# Substitutions in a minibinder modelled against a HEPN domain-containing protein

The starting design was a helical minibinder of 68 residues, set mainly against the N-terminal helix of a HEPN domain-containing protein from Cyanophyceae.

Target sequence: MDKAKRTLVQFWLKKSQRDLTAAQKLAQELPDIAIYHCQQAAEKALKGFLVLHDTNPGDTHNINTLVRLASTFKPELAAVLKEAGYLSQYNQTYRYPMESTEDFNPTPGELKKADKLASDVYKNVIDSLPADITGN

Starting binder sequence: MTEEEEEITFQAAEMLYQFRLELRSLERAGKAGDPSTKKLKKAVEKADAAVRADNFKKALKILKDYAQ

Folding the sequences together gives this model.
């Protein structure tokens, strides 16, 4: 169980980091897809944190819900990540590829904000995990 | 590790994690003696041994066979 839990936490963190990388690589050409990856990065990092604390993260995509659960184990996350819920709106954009994207193309400023918030979630999760899990 | 092997590893780790949480919940509810709880516990123990041996494919098979 220790090894399976360590493996699962590390998997969530790896996937979170890959989503941050994807957001960076897509930012100029596909900002609507890039910003979705920002939401995914935050979700996956928080799910990894909850797994460490034996808390079932469930199927939620709501970042505020995940931050609230995480803050029961590390209270300072509530204040530090209070704006991370902004990311939740970007989860559903690409399930319906036939929908118009004119009203849903994020501005450079919106993407920059989303990237900052996602990076802050990842950093705060990493800083809250034992070094033997993060490999640092 | 190939992408397929990573997916197997993730699925096995996630299923084992979820079944361990379920087992703990049943034990806290005083159901450790129930035949279904004992069956879950045996599956968890076998899958955990496979994981400790770095055989996530075997662990996944054990867990999927239990879940059917």
């Amino acid at each position: 169980m220790d090894k399976a839990k360590r493996t699962l936490v590390q998997f969530w963190l790896k996937k979170s980091q890959r989503d941050l990388t994807a957001a960076q690589k897509l930012a100029q050409e596909l900002p609507d897809i890039a910003i979705y990856h920002c939401q995914q990065a935050a979700e996956k990092a928080l799910k990894g944190f909850l797994v460490l604390h034996d808390t079932n993260p469930g199927d939620t995509h709501n970042i505020n819900t995940l931050v609230r659960l995480a803050s029961t184990f590390k209270p300072e996350l509530a204040a530090v990540l209070k704006e991370a819920g902004y990311l939740s709106q970007y989860n559903q954009t690409y399930r319906y590829p036939m929908e118009s994207t004119e009203d849903f193309n994020p501005t450079p400023g919106e993407l920059k904000k989303a990237d900052k918030l996602a990076s802050d979630v990842y950093k705060n999760v990493i800083d809250s995990l034992p070094a033997d899990i993060t490999g640092n | 590790m190939t992408e397929e092997e990573e997916e197997i590893t993730f699925q096995a780790a996630e299923m084992l994690y979820q079944f361990r949480l379920e087992l703990r919940s049943l034990e806290r509810a005083g159901k450790a003696g129930d035949p279904s709880t004992k069956k879950l516990k045996k599956a968890v123990e076998k899958a955990d041994a496979a994981v400790r041996a770095d055989n996530f494919k075997k662990a996944l098979k054990i867990l999927k066979d239990y879940a059917q």

Along the binder's first helix, F10, A13, L16 and Y17 covered a strip of the target that included A4, T7, L8, F11 and W12, while E6 and R24 formed salt bridges with target K14 and D54. Binder V51, in the second helix, met target K3 and A4, and F56, in the third, lay against target T7.

All structures and binding outcomes were estimated by computation, and none was measured. Each trial modified the best design so far, termed the parent sequence.

## Trial 1

When F10R/E14D was introduced, the predicted verdict for binding was impairment. Binder F10 had spanned target L8, F11 and W12, whereas arginine reached only F11. Position 14 was marginal with either acid, so placing a charge on this hydrophobic patch was the likelier cause. Neither substitution was kept.

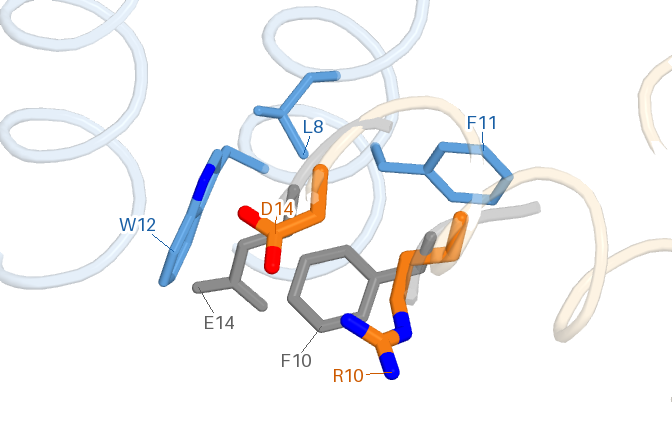
F10R/E14D near target L8, F11 and W12, with old side chains in gray, new ones in orange and target residues in blue. Only one of the repeated predictions is pictured each time, with dashes for its possible hydrogen bonds; the text goes by what most predictions agree on, which may be fewer bonds.

## Trial 2

With R20A, the modelled complex seemed more tightly bound. The binder's arginine had made no lasting contact, while alanine touched target M1. Removing a long, positive side chain may have let the target's N-terminus settle closer. R20A entered the parent sequence.

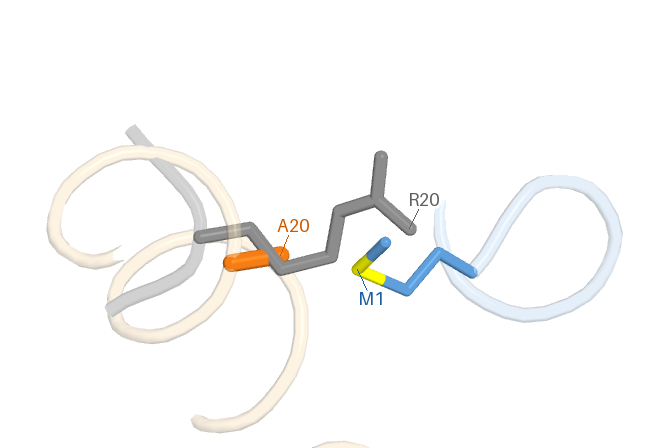
R20A beside target M1.

## Trial 3

In this model, V51T/F56L appeared to leave the binder far worse at binding the target. Threonine gained a backbone hydrogen bond to target K3 but lost valine's contact with A4, and leucine failed to reach target T7. Either loss of nonpolar contact could have contributed, and the pair was discarded.

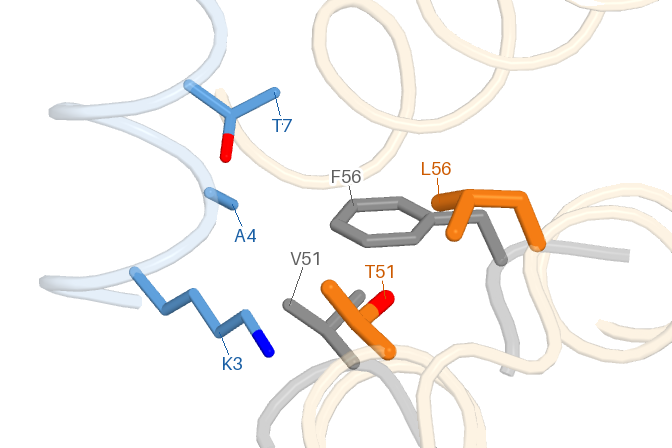
V51T/F56L with target K3, A4 and T7.

## Trial 4

Against E6S/F10L, the parent sequence remained the better predicted binder. Serine gave up both the salt bridge to target K14 and contact with F11, while leucine held F11 but lost L8. Both side chains were smaller than those they replaced, and their effects could not be separated.

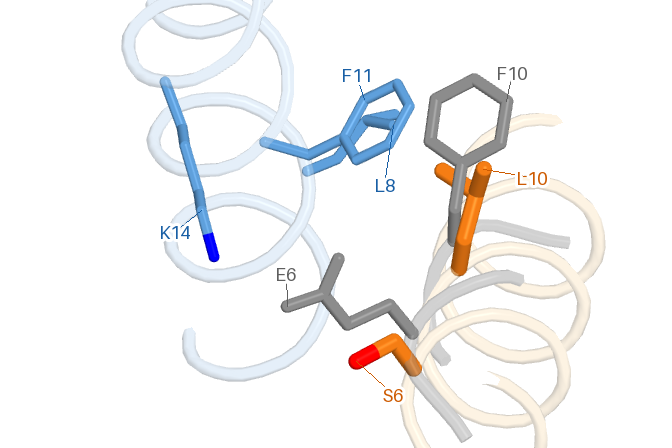
E6S/F10L with target L8, F11 and K14.

## Trial 5

For A20W/R52E, the computed verdict was improved binding. Tryptophan extended the binder's coverage from target M1 to K5 and D54, as a broad ring can. Binder R52 had only grazed target K3, whereas glutamate lay against that lysine and hydrogen-bonded to its backbone. Either change could have helped, and both were carried forward.

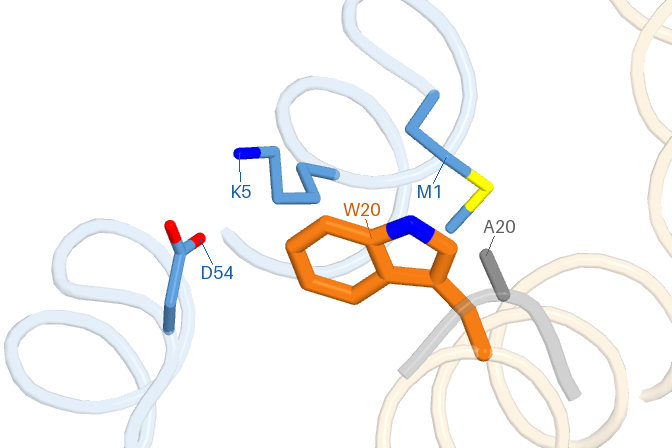
A20W with target M1, K5 and D54.

## Trial 6

With F10L/R24W, the predicted complex seemed far more loosely bound. Leucine again lost target L8, and tryptophan, unable to replace arginine's salt bridge, scarcely met target D54. Binder W20 also parted from target K5. The interface had thinned at both ends of the first helix, and the parent sequence stood.

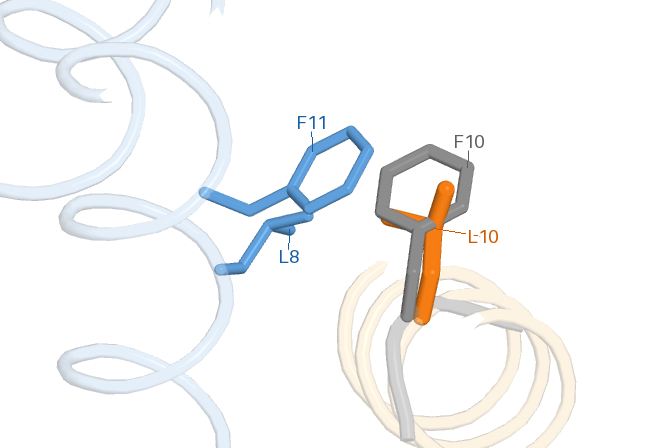
F10L with target L8 and F11.

## Trial 7

In this model, V51D appeared to make the binder much worse at binding, and it was dropped. Aspartate formed hydrogen bonds with target K3 and A4, but binder W20 and F56 lost their contacts with target K5 and T7. The new bonds probably could not repay the cost of burying a charge where valine had fitted.

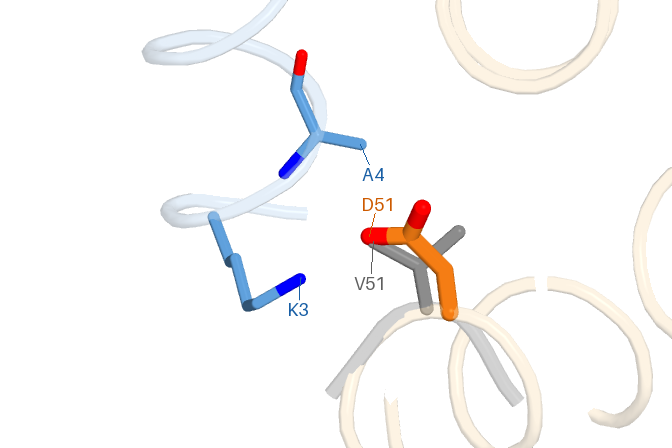
V51D with target K3 and A4.

## Trial 8

Under F10I/W20Y, predicted binding roughly matched that of the parent sequence, which was retained. Tyrosine preserved tryptophan's contacts and added a hydrogen bond to target D54. Isoleucine lost target L8, and binder F56 left T7. Gains and losses may have cancelled, or isoleucine may simply have been tolerated.

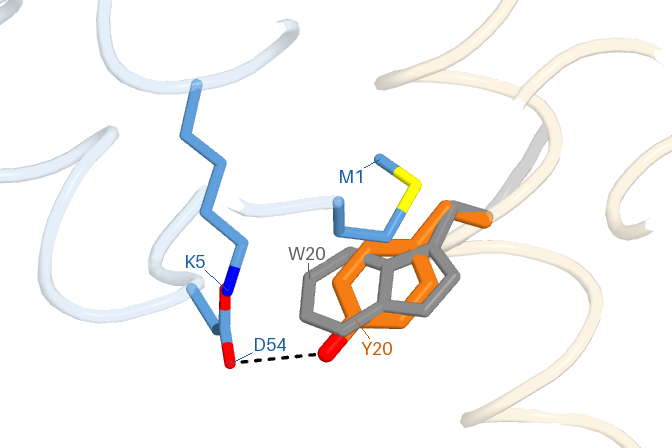
W20Y with target M1, K5 and D54.

## Trial 9

When F56D was introduced, binding was predicted to be impaired. The phenyl ring had rested on target T7, whereas aspartate found no regular partner. Leucine had also missed T7, suggesting that the third helix needed a long-reaching, nonpolar group here. F56 was retained.

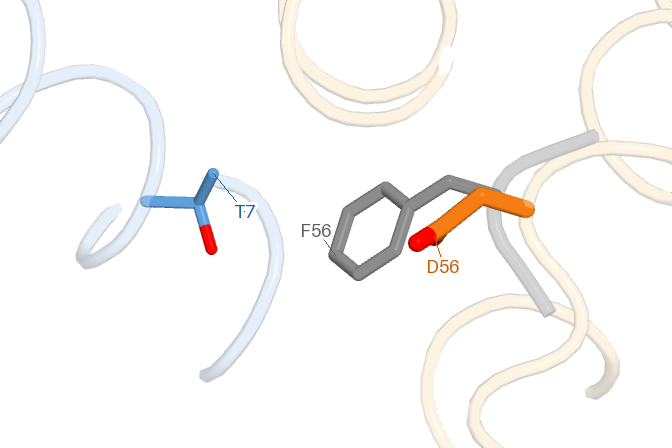
F56D with target T7.

## Trial 10

With E6Q/F56Q, the modelled complex seemed more loosely bound. Glutamine at binder position 6 preserved glutamate's size but not its charge, reducing the salt bridge with target K14 to a glancing contact. At position 56, glutamine lost target T7. Both losses were plausible causes, and neither substitution was kept.

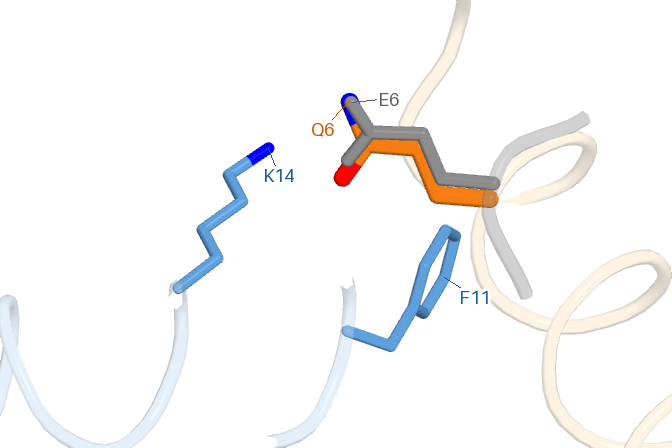
E6Q with target F11 and K14.

## Trial 11

In this model, E14D/E52G left the binder about as good at binding as before, and was not adopted. Position 14 stayed marginal, while glycine surrendered the hydrogen bond and most contact with target K3. This tolerance suggested that W20, more than E52, had driven the gain in trial 5.

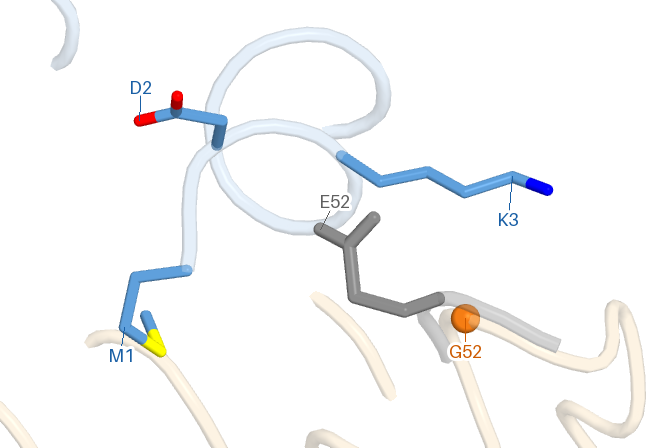
E52G with target M1, D2 and K3.

## Trial 12

Against Y17D/L21Y, the parent sequence was predicted to be much the better binder. Aspartate formed a salt bridge with target K5, but lost tyrosine's hydrogen bonds to the backbone of target V51 and T55 and sat near the like charges of target D2 and D54. Binder Y21 met target D54 instead of N56, while L16 and W20 lost target M1. Repulsion and the missing ring at position 17 probably outweighed the new bridge.

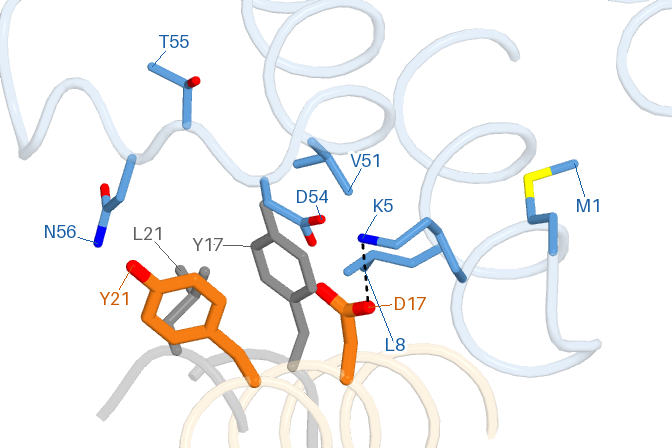
Y17D/L21Y with target M1, K5, L8, V51, D54, T55 and N56.

## Trial 13

For E14D/L21T, the computed verdict was essentially no change, so the parent sequence stood. Aspartate touched target L8, and threonine added a hydrogen bond to its contact with target N56. Binder R24 lost its salt bridge to target D54, which was either dispensable or offset by these gains.

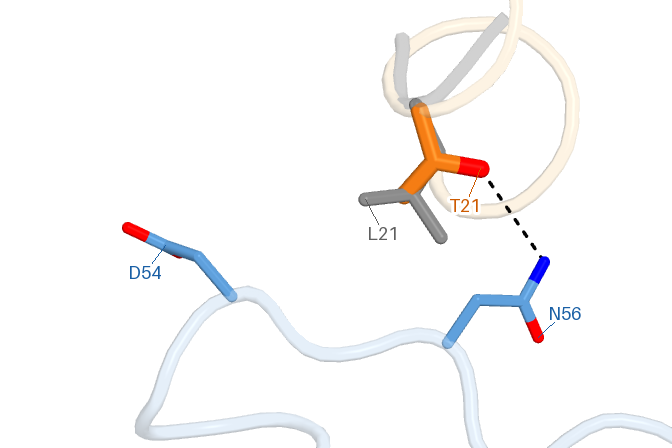
L21T with target D54 and N56.

## Trial 14

With L16I/R24N, the predicted complex seemed more loosely bound, and the pair was discarded. Isoleucine, which branches closer to the backbone than leucine, kept target A4 but lost M1. Asparagine, shorter than arginine and uncharged, no longer engaged target D54. Neither effect was isolated.

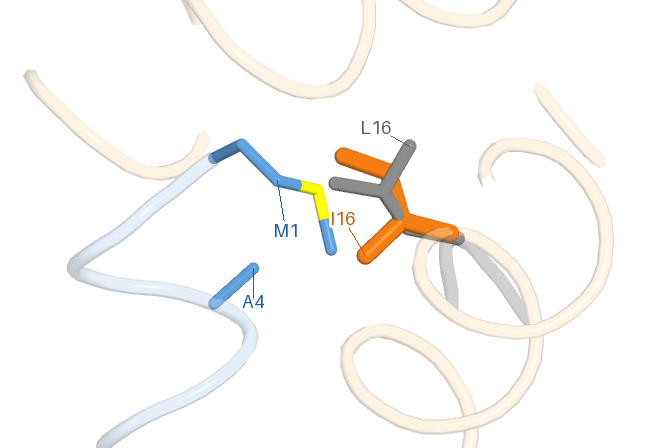
L16I with target M1 and A4.

## Trial 15

In this model, Y17W/D48N appeared to leave the binder better at binding the target. Tryptophan lost tyrosine's backbone hydrogen bonds but spread from target K5, L8 and V51 onto D54, T55 and N56. Binder N48 held target M1 just as aspartate had, through side-chain contact and a hydrogen bond to its backbone. The larger ring was the likelier source of the gain, although the removed charge could have mattered. Both were carried forward.

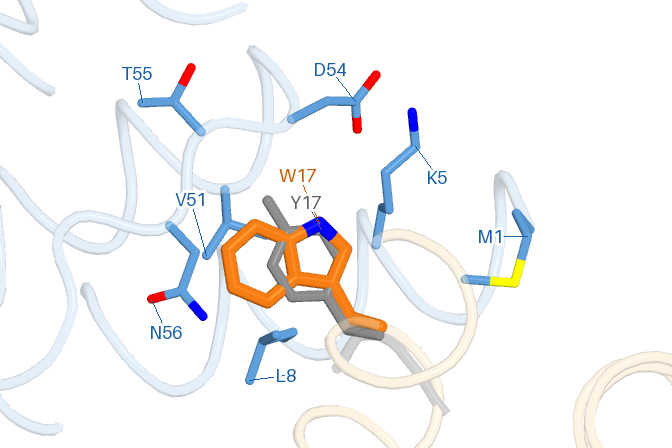
Y17W with target M1, K5, L8, V51, D54, T55 and N56.

## Trial 16

With E14K, the parent sequence was roughly matched in predicted binding and stayed in place. Lysine lay against target L8 as glutamate had. Tolerance of a charge reversal suggested that this contact relied on the side chain's aliphatic stem.

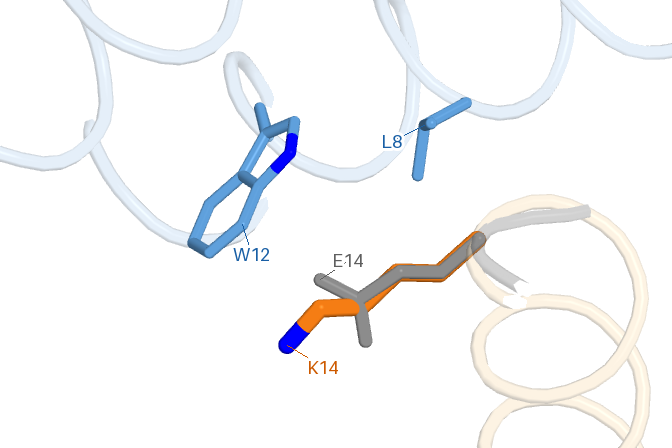
E14K with target L8 and W12.

## Trial 17

When E6L/N48H was introduced, the predicted verdict was impairment. Leucine still touched target F11 but could not pair with K14, whereas histidine reproduced asparagine's contacts with target M1. The missing salt bridge was the more evident explanation, and neither substitution was kept.

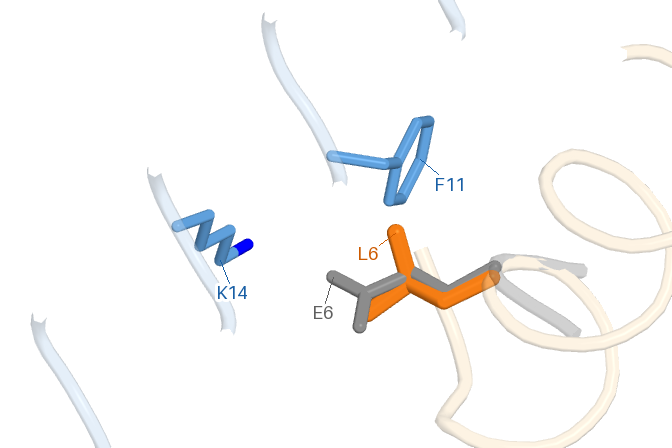
E6L with target F11 and K14.

## Trial 18

With E14K/K58Q, the modelled complex seemed about as tightly bound, and the pair was not adopted. Lysine again met target L8, and binder position 58 stayed clear of the target with either residue. A new salt bridge between binder E7 and target K15 brought no evident benefit.

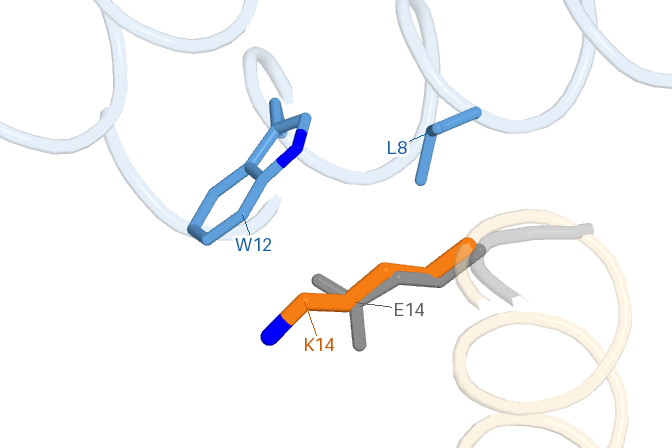
E14K with target L8 and W12.

## Trial 19

In this model, E6R/F10L appeared to leave the binder worse at binding. Arginine kept target F11 but replaced the acidic partner of K14 with a like charge. Leucine touched only F11, where phenylalanine had also covered target L8, W12 and K15. Both changes plausibly contributed, and both were discarded.

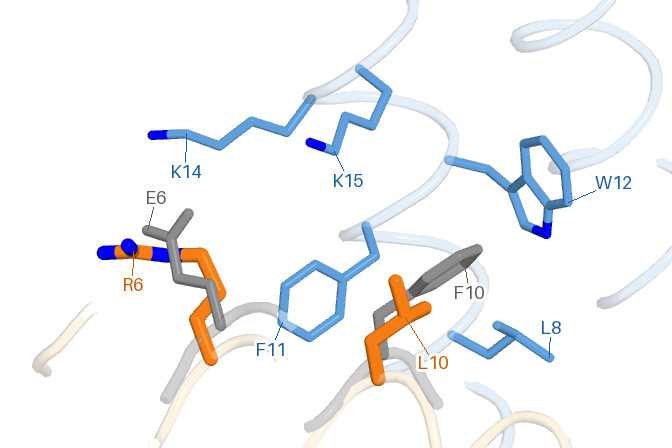
E6R/F10L with target L8, F11, W12, K14 and K15.

## Final design and target preferences

The best design came from trial 15 and differed from the start by Y17W/R20W/D48N/R52E. It was predicted to bind far better, through a confidently modelled interface.

Final binder sequence: MTEEEEEITFQAAEMLWQFWLELRSLERAGKAGDPSTKKLKKAVEKANAAVEADNFKKALKILKDYAQ

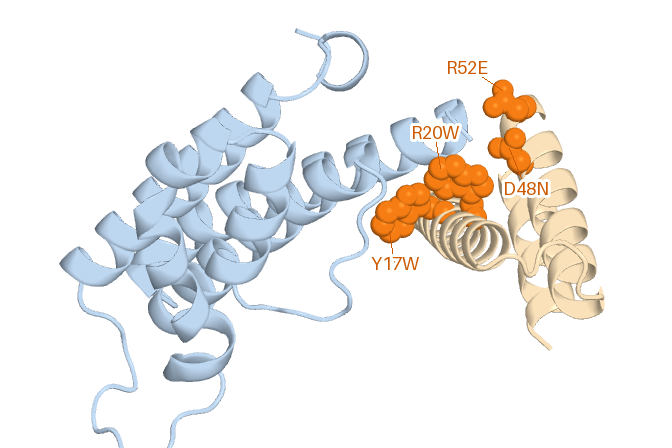
The final complex, with the target in pale blue, the binder in pale orange and side chains that differ from the start as orange spheres.

The predictions favored broad aromatic coverage of the target's N-terminal helix and the neighboring loop. At binder position 17, they favored tryptophan across target K5, L8, V51 and D54 to N56, and at position 20, tryptophan or possibly tyrosine by target M1 and D54. They also favored phenylalanine at 10 over target L8, F11 and W12, valine at 51 against K3 and A4, and phenylalanine at 56 on T7. Glutamate at 6 opposite target K14, leucine at 16 by M1 and A4, and arginine at 24 by D54 seemed worth preserving, although each was changed only alongside another position.

Binder positions 14, 52 and 58 appeared permissive, and 21 accepted threonine. The predictions argued against aspartate at 51 or 56 and probably 17, arginine at 20, and leucine or arginine at 10. Added hydrogen bonds and salt bridges did not appear to compensate for placing a charge where a nonpolar or aromatic side chain had fitted.